# A helical minibinder against a molybdopterin synthase sulfur carrier subunit

## The starting design and its pose

The starting design is a three-helix minibinder that rests its first and third helices against the molybdopterin synthase sulfur carrier subunit from Opitutae.

Target sequence: MQITFRYTSQLATAAGAAEEMVEVENGSSLVDLLRDLAAKHDTDFSKFVVDKDGNVAPTLVVAVNGSQVSFEELVSLDKDSEVMLITPMSGG

Starting binder sequence: SPEFRKRLLKHVYQLLREMGLSEDQAKRGVDRVEEAVEEMVREGVSELEIDLRAIRILLEFSREQ

Computed backbone of the complex, before any changes:
């Protein structure tokens, strides 16, 4: 399935693009996809996505198809989706 | 702080425009967020929490458009 990551503000600048498409297996974990995404980019980008332990940064806001998701529970994607990554103004 | 509110609302406007909303739509979204921010400030909500909740409000506003 195809996942489109959309970047805003600081993330778009750090990535050098407004969006990025990846092909992944159905049922892929959103957290694992975010870790993989961070690993593909440099520290200027990855610092907004993951913390030093590899967990999703607590200040990152993630919306799947326009609805904010929480990482307190496992989030798996099973269809083509748009994943928007939003950093708060005070992210650091 | 007044500086925090100013910076936050500017950031909200920018995010709404990046999401594809028109100038008029983005201004209305900022008005919605500003109203909520004023209430949260009166309630003593921390600035970090206001920042995060403002993002939730702008996402909801965008879906309504």
């Amino acid at each position: 399935m195809q996942i489109t990551f959309r970047y805003t503000s600081q993330l778009a600048t750090a990535a050098g693009a407004a969006e990025e498409m990846v092909e992944v297996e159905n049922g892929s974990s959103l957290v694992d996809l975010l870790r993989d995404l961070a690993a593909k980019h440099d520290t200027d980008f990855s610092k907004f996505v993951v913390d030093k332990d590899g967990n999703v940064a607590p200040t990152l806001v993630v919306a799947v198809n326009g609805s904010q998701v929480s990482f307190e529970e496992l989030v798996s994607l099973d269809k083509d989706s748009e994943v928007m990554l939003i950093t708060p103004m005070s992210g650091g | 702080s007044p500086e925090f509110r100013k910076r936050l609302l500017k950031h909200v406007y920018q995010l709404l425009r990046e999401m594809g909303l028109s100038e008029d739509q983005a201004k209305r979204g900022v008005d919605r967020v500003e109203e909520a921010v004023e209430e949260m400030v009166r309630e003593g909500v921390s600035e970090l929490e206001i920042d995060l909740r403002a993002i939730r409000i702008l996402l909801e506003f965008s879906r309504e458009q």

On helix 1 of the binder, F4, R7, L8 and H11 gather around M89 in the target's C-terminal loop. Further along, L15 meets target strand residues T8 and I86, and M19 meets target M84.

On helix 3, D51 lies against target P88 and M89 and hydrogen bonds to the M89 backbone and to S90. Binder L52 also touches P88, while I55 covers target V61, I86 and P88. Binder L59 rests on target A63, Q68 and I86, and R63 reaches target G66.

All structures and outcomes here come from computational prediction, and none has been confirmed by experiment. Each round edits the best design so far, called the parent, and is judged against it.

## The rim and center of the interface

Round 1 changes E to V at position 18, in helix 1, and the ranking is essentially unchanged. The glutamate only grazes target R6 and T8, and the valine grazes R6 and M84. Elsewhere, binder L48 gains contact with target P88 and binder D51 loses a hydrogen bond to target S90. So peripheral a side chain can apparently give up its charge at little cost. The parent is retained.

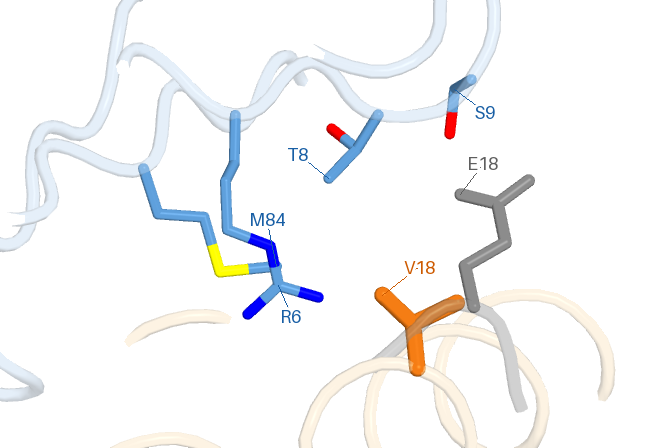
The edit E to V at position 18, with the old side chain in gray, the new one in orange, and target R6, T8, S9 and M84 in blue. Each close-up shows one of several predicted models, with close polar atoms joined by dashes; some don't hold up in repeat predictions, and the text doesn't count them.

Round 2 combines R to H at position 7 with R to S at position 63, and it scores level with the parent. In helix 1, histidine touches target M89 as the arginine does. At the end of helix 3, the short serine gives up the contact with target G66, while binder L48 picks up target P88. Neither arginine seems essential, but the edits are not kept.

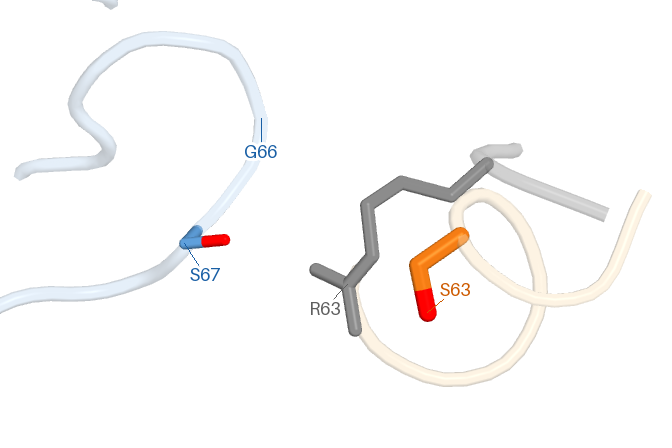
The edit R to S at position 63, shown with target G66 and S67.

Round 3 changes I to T at position 55, in helix 3, and ranks worse. The isoleucine spans target V61, I86 and P88, whereas the threonine variant cannot be placed on the target with confidence. Threonine is similarly branched but smaller, and it carries a hydroxyl, which plausibly makes it a poor partner for this nonpolar patch. I55 stays.

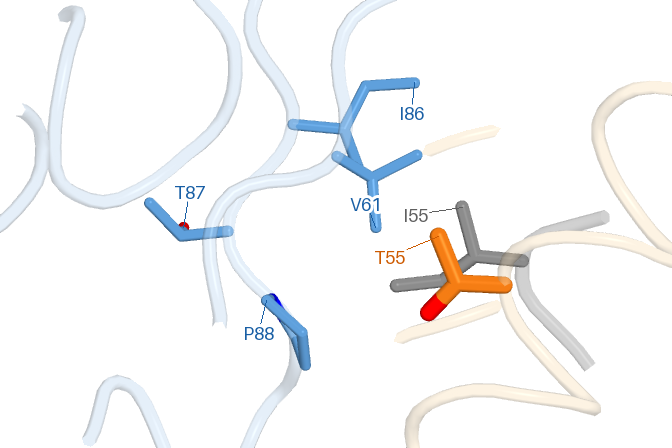
The edit I to T at position 55, shown with target V61, I86, T87 and P88.

## Helix 1 along the target's loops and strands

In round 4, the edit is H to Y at position 11, and predicted binding is stronger. Histidine touches only target M89. Tyrosine keeps that contact, extends to target S9 and P88, and hydrogen bonds to T87, including its backbone. The likely advantage is a larger ring that can lie along the proline and methionine while carrying a hydroxyl out to polar groups. The Y11 design becomes the parent.

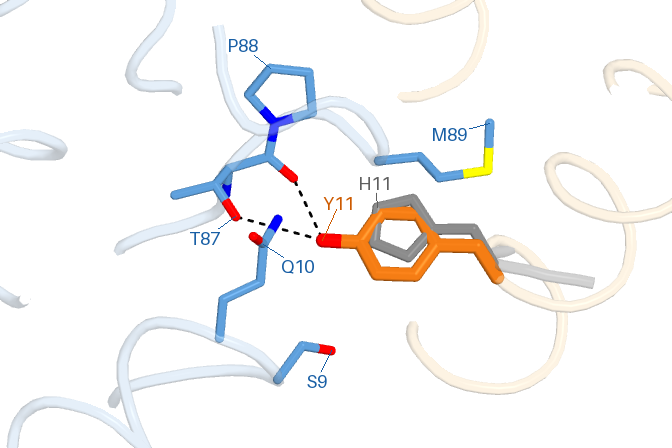
The edit H to Y at position 11, shown with target S9, Q10, T87, P88 and M89.

Round 5 pairs L to I at position 8 with L to N at position 15, a combination predicted to be harmless but no improvement. Isoleucine keeps the contact with target M89. Asparagine exchanges the leucine's packing on target T8 and I86 for a hydrogen bond to T8. Binder Y11 also gains a hydrogen bond to target S9 and binder E18 settles on T8, while binder L59 leaves target Q68. The new polar contacts may offset the lost packing. Neither edit is carried forward.

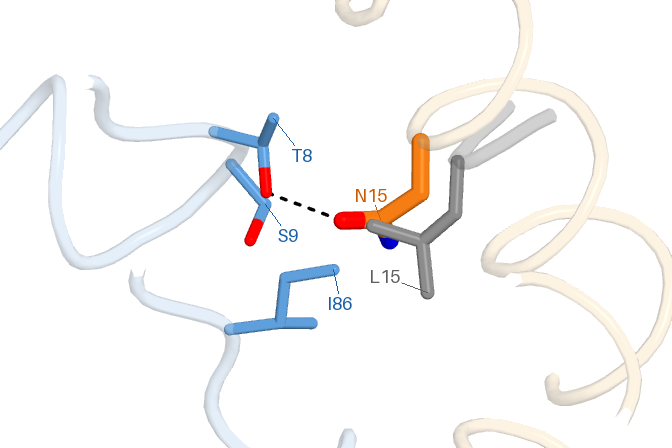
The edit L to N at position 15, shown with target T8, S9 and I86.

Round 6 changes L to F at position 8 and scores below the parent. The leucine lies against target M89, and with phenylalanine the prediction gives no reliable arrangement of the complex. Aromatic rings often pair well with methionine, and there are no new contacts from which to explain the loss in this parent. The edit is set aside.

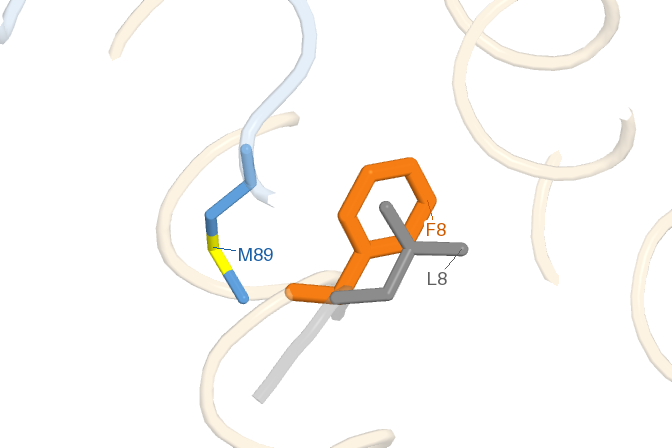
The edit L to F at position 8, shown with target M89.

## The C-terminal loop and the neighboring sheet

Round 7 makes the edits E to N at position 18 and D to M at position 51, and together they are predicted to be harmful. Position 18 hydrogen bonds to target R6 through its own backbone with either side chain. Methionine still touches target P88 and M89 but lacks the aspartate's hydrogen bonds to M89 and S90. Binder L52 and I55 lose P88, while L48 gains target T59 and P88. The missing hydrogen bonds are a plausible cause, although the edits are not separated here. Both are dropped.

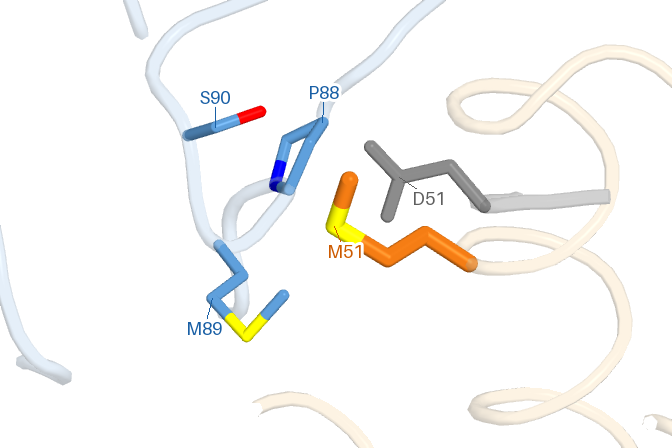
The edit D to M at position 51, shown with target P88, M89 and S90.

Round 8 changes D to V at position 51 alone, and predicted binding is weaker. Valine retains only the contact with target P88 and makes none of the aspartate's hydrogen bonds. Binder L48, L52 and I55 shift as in round 7, and Y11 loses its packing on target S9. Taken with the methionine result, this suggests that the loop's exposed backbone calls for a polar partner. The parent keeps D51.

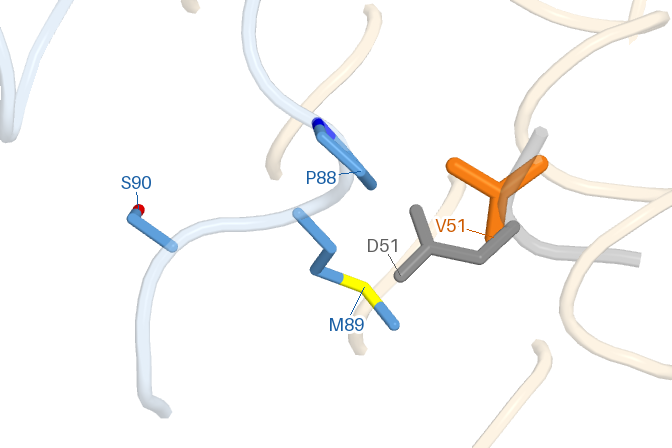
The edit D to V at position 51, shown with target P88, M89 and S90.

With L to I at position 59, round 9 ranks about the same as the parent. The leucine touches target Q68 and I86, and the isoleucine touches only I86. Preserving nonpolar contact with the strand seems sufficient, with Q68 contributing little. The leucine remains.

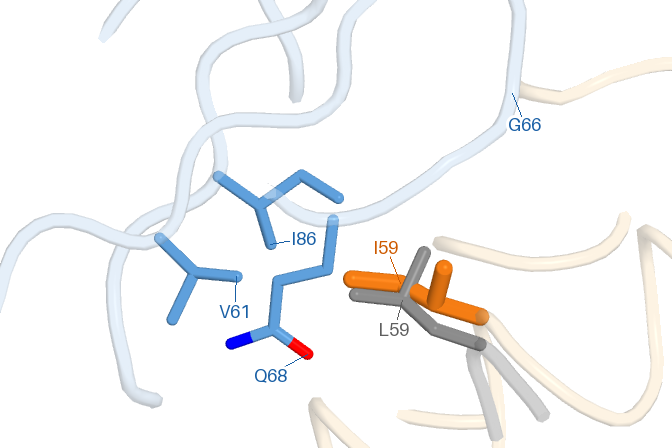
The edit L to I at position 59, shown with target V61, G66, Q68 and I86.

Round 10 changes Y to M at position 11 and ranks worse. Methionine touches only target M89, giving up the tyrosine's packing on S9 and P88 and its hydrogen bonding to T87. Binder L15 also loses target I86, and I55 loses P88, although L48 gains it. The cost may therefore lie partly in looser packing by neighboring residues. Y11 is retained.

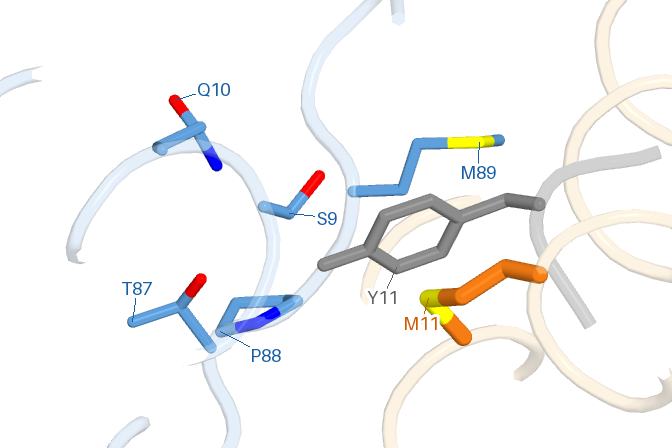
The edit Y to M at position 11, shown with target S9, Q10, T87, P88 and M89.

Round 11 changes Y to K at position 11, with no appreciable effect on predicted binding. Like methionine, lysine touches only target M89. Around it, binder F4 moves from M89 to S90, R7 leaves M89, and L15 leaves target T8, while I55 gains M89 and L48 gains P88. The tyrosine's extra contacts are thus not indispensable, and the rearrangement may compensate for them, though the contacts do not clearly explain why lysine fares better than methionine. The parent keeps its tyrosine.

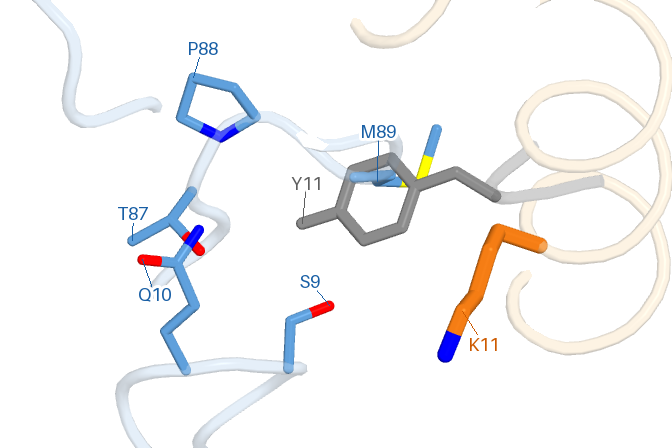
The edit Y to K at position 11, shown with target S9, Q10, T87, P88 and M89.

Round 12 changes D to Q at position 51 and scores far above the parent. Glutamine preserves the packing on target P88 and M89 and the hydrogen bond to the M89 backbone, but releases S90. Binder L48 gains target T59 and P88, binder L59 gains target A63, and I55 loses P88.

The same L48 contacts appear with methionine and valine at position 51, so they alone cannot account for the gain. A likelier reading is that the longer, neutral amide satisfies the loop's backbone without bringing a charge into the interface. The Q51 design becomes the parent.

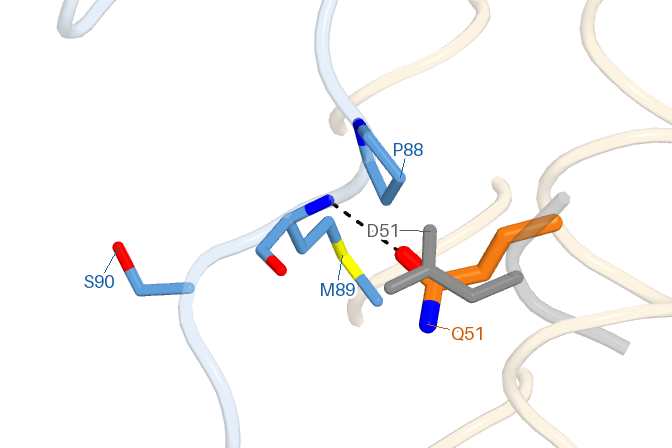
The edit D to Q at position 51, shown with target P88, M89 and S90.

## The binder's scaffold and its contact helices

Round 13 brings together L to F at position 8, L to F at position 16, K to R at position 27 and R to K at position 63. The combination ranks better. F8 lies against target M89 as the leucine does, and positions 16 and 27, in helices 1 and 2, have no stable contact with the target before or after. Where R63 touches target G66 and S67, K63 touches G66 and hydrogen bonds to S67. Binder E18 also gains target T8.

No single edit can be credited. The phenylalanine that is unfavorable in round 6 is accommodated here, which suggests that its effect depends on the surrounding sequence. All four edits pass into the new parent.

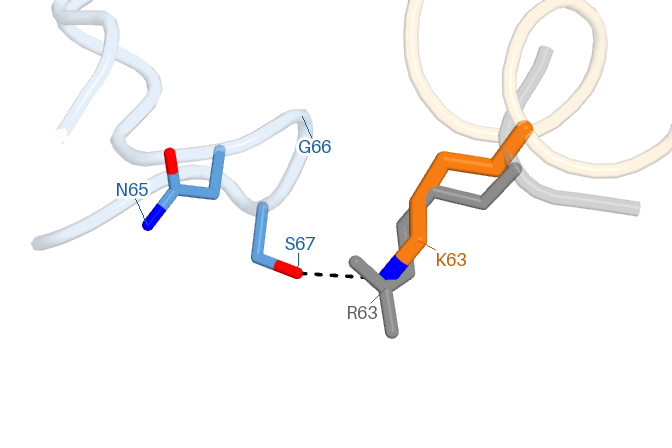
The edit R to K at position 63, shown with target N65, G66 and S67.

In round 14, V to I at position 45 leaves the ranking essentially where it is. This position lies in a binder loop, and neither residue makes lasting contact with the target. An extra methylene there would be expected to matter little, and the edit is not adopted.

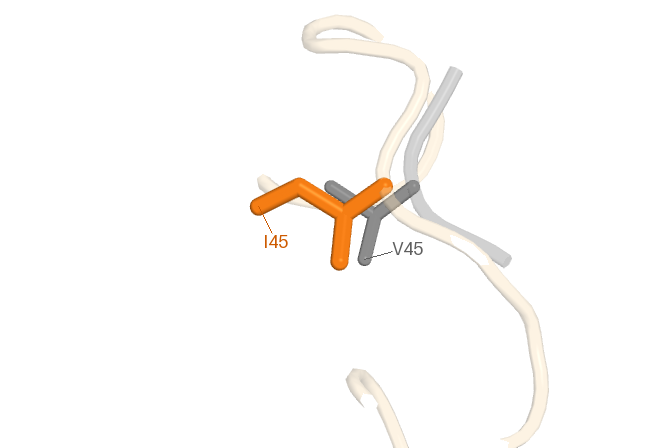
The edit V to I at position 45, with no target residue near enough to draw.

Round 15 changes E to R at position 35 and scores on a par with the parent. Neither side chain on helix 2 engages the target, which probably explains why even a reversal of charge is tolerated. E35 stays.

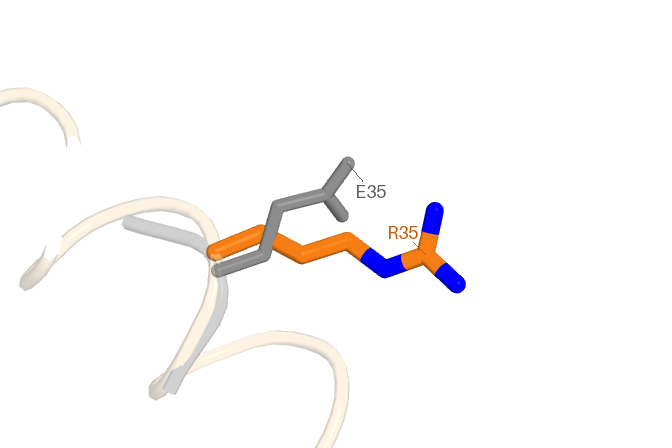
The edit E to R at position 35, with no target residue near enough to draw.

Round 16 repeats L to I at position 59 in the current parent, and the edit is predicted to be harmless, without benefit. Both side chains touch target A63 and I86. As in round 9, the site appears indifferent to where an aliphatic side chain of this size branches. The leucine is kept.

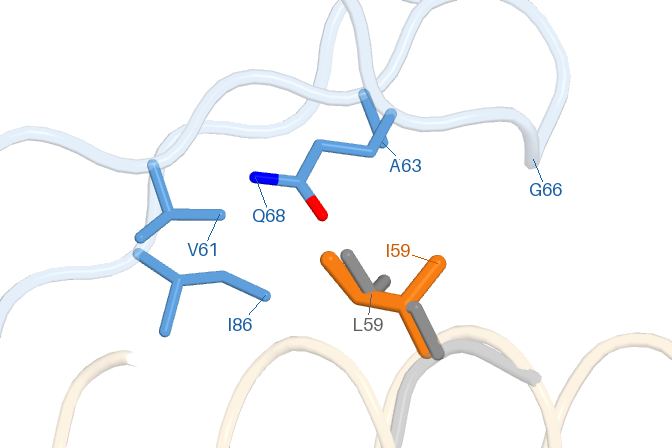
The edit L to I at position 59, shown with target V61, A63, G66, Q68 and I86.

Round 17 changes L to R at position 59, and predicted binding is far weaker. The leucine covers target A63 and I86, while the arginine variant yields no trustworthy binding pose. A long, charged side chain probably cannot settle against these nonpolar residues without losing favorable contact with water. The parent is unchanged.

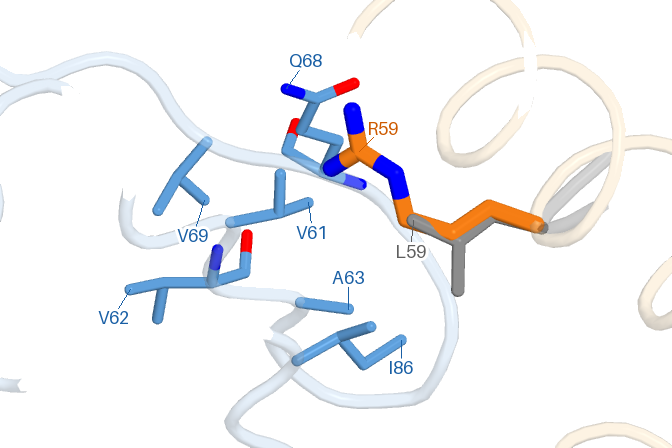
The edit R in place of L at position 59, with the variant laid onto the parent's pose beside target V61, V62, A63, Q68, V69 and I86.

Round 18 changes L to Y at position 15 and ranks far worse. The leucine sits on target T8 and I86, whereas the tyrosine sits on M84 and I86. Binder Y11 loses target P88, and E18 loses both its packing on T8 and its backbone hydrogen bond to target R6. Y11 gains a hydrogen bond to T8, and binder L59 regains target Q68. Since the smaller asparagine is tolerated in round 5, bulk is the likelier problem, with the ring disturbing how helix 1 sits. L15 is retained.

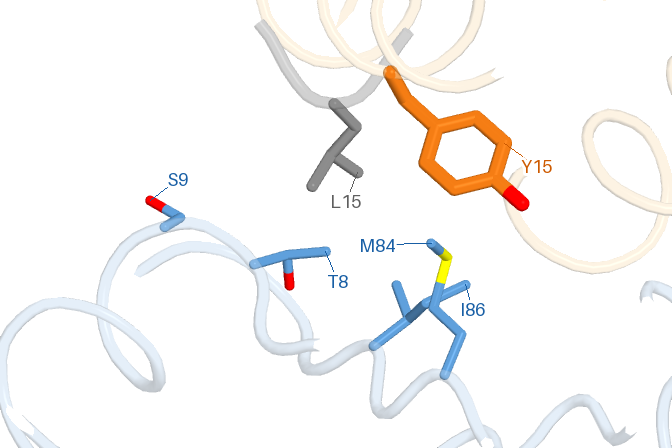
The edit L to Y at position 15, shown with target T8, S9, M84 and I86.

Round 19 combines V to L at position 41 with S to P at position 46, and the pair is predicted to be helpful. Neither position, in helix 2 and the following loop, holds a contact with the target before or after, so the interface offers no direct explanation. Leucine may favor the helix and proline may stiffen the loop, but their effects are not separated. Both edits are kept.

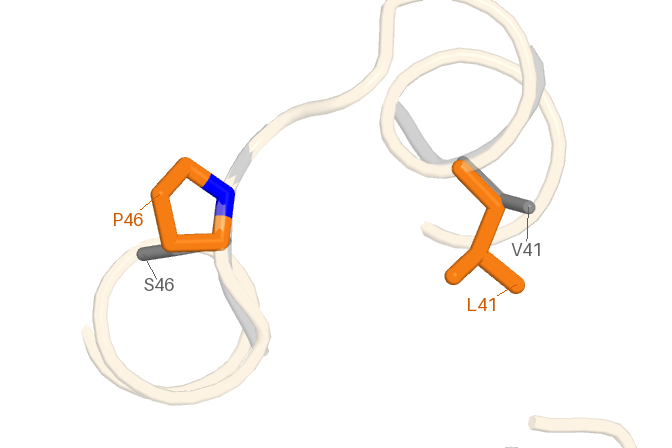
The edits V to L at position 41 and S to P at position 46, with no target residue near enough to draw.

## What the target favors

The design from round 19 is the best overall and ranks far better than the start, with a confidently predicted interface. It carries F8, Y11, F16, R27, L41, P46, Q51 and K63.

Final binder sequence: SPEFRKRFLKYVYQLFREMGLSEDQARRGVDRVEEAVEEMLREGVPELEIQLRAIRILLEFSKEQ

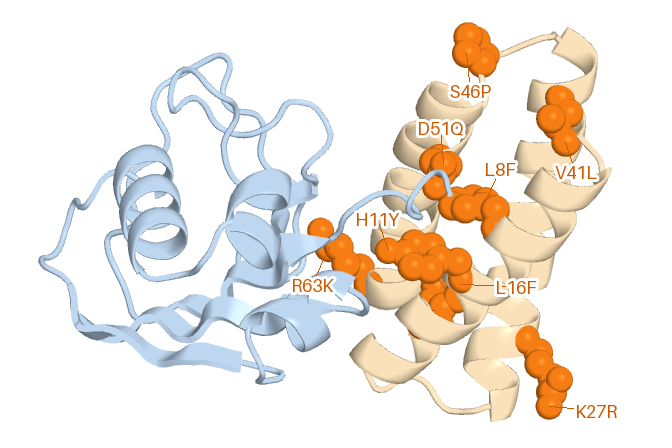
The whole final complex, with the target in pale blue, the binder in pale orange, and side chains that differ from the start as orange spheres.

The predictions favor a binder that holds the target's C-terminal loop from both contact helices. Binder F4, R7, F8 and Y11 surround target M89, while L48 and L52 cover target T59 and P88. Position 51 does best with glutamine, a neutral polar side chain that hydrogen bonds to the M89 backbone, and the variants with nonpolar residues there rank worse. Position 11 favors tyrosine, which in the final model packs along the loop and hydrogen bonds to target S9, Q10 and the T87 backbone. Lysine ranks similarly there, whereas histidine and methionine rank lower.

Over the target's strands, the predictions favor medium-sized aliphatic side chains: isoleucine at binder position 55 against V61 and I86, leucine or isoleucine at position 59 against A63 and I86, and leucine at position 15 against T8 and I86, although asparagine is tolerated at that site. The changes to avoid are a small polar residue such as threonine at 55, a long charged one such as arginine at 59, and a bulky ring such as tyrosine at 15. Binder positions 7, 18 and 63 appear more permissive, while phenylalanine at position 8 and edits away from the interface are best judged in the context of the whole sequence.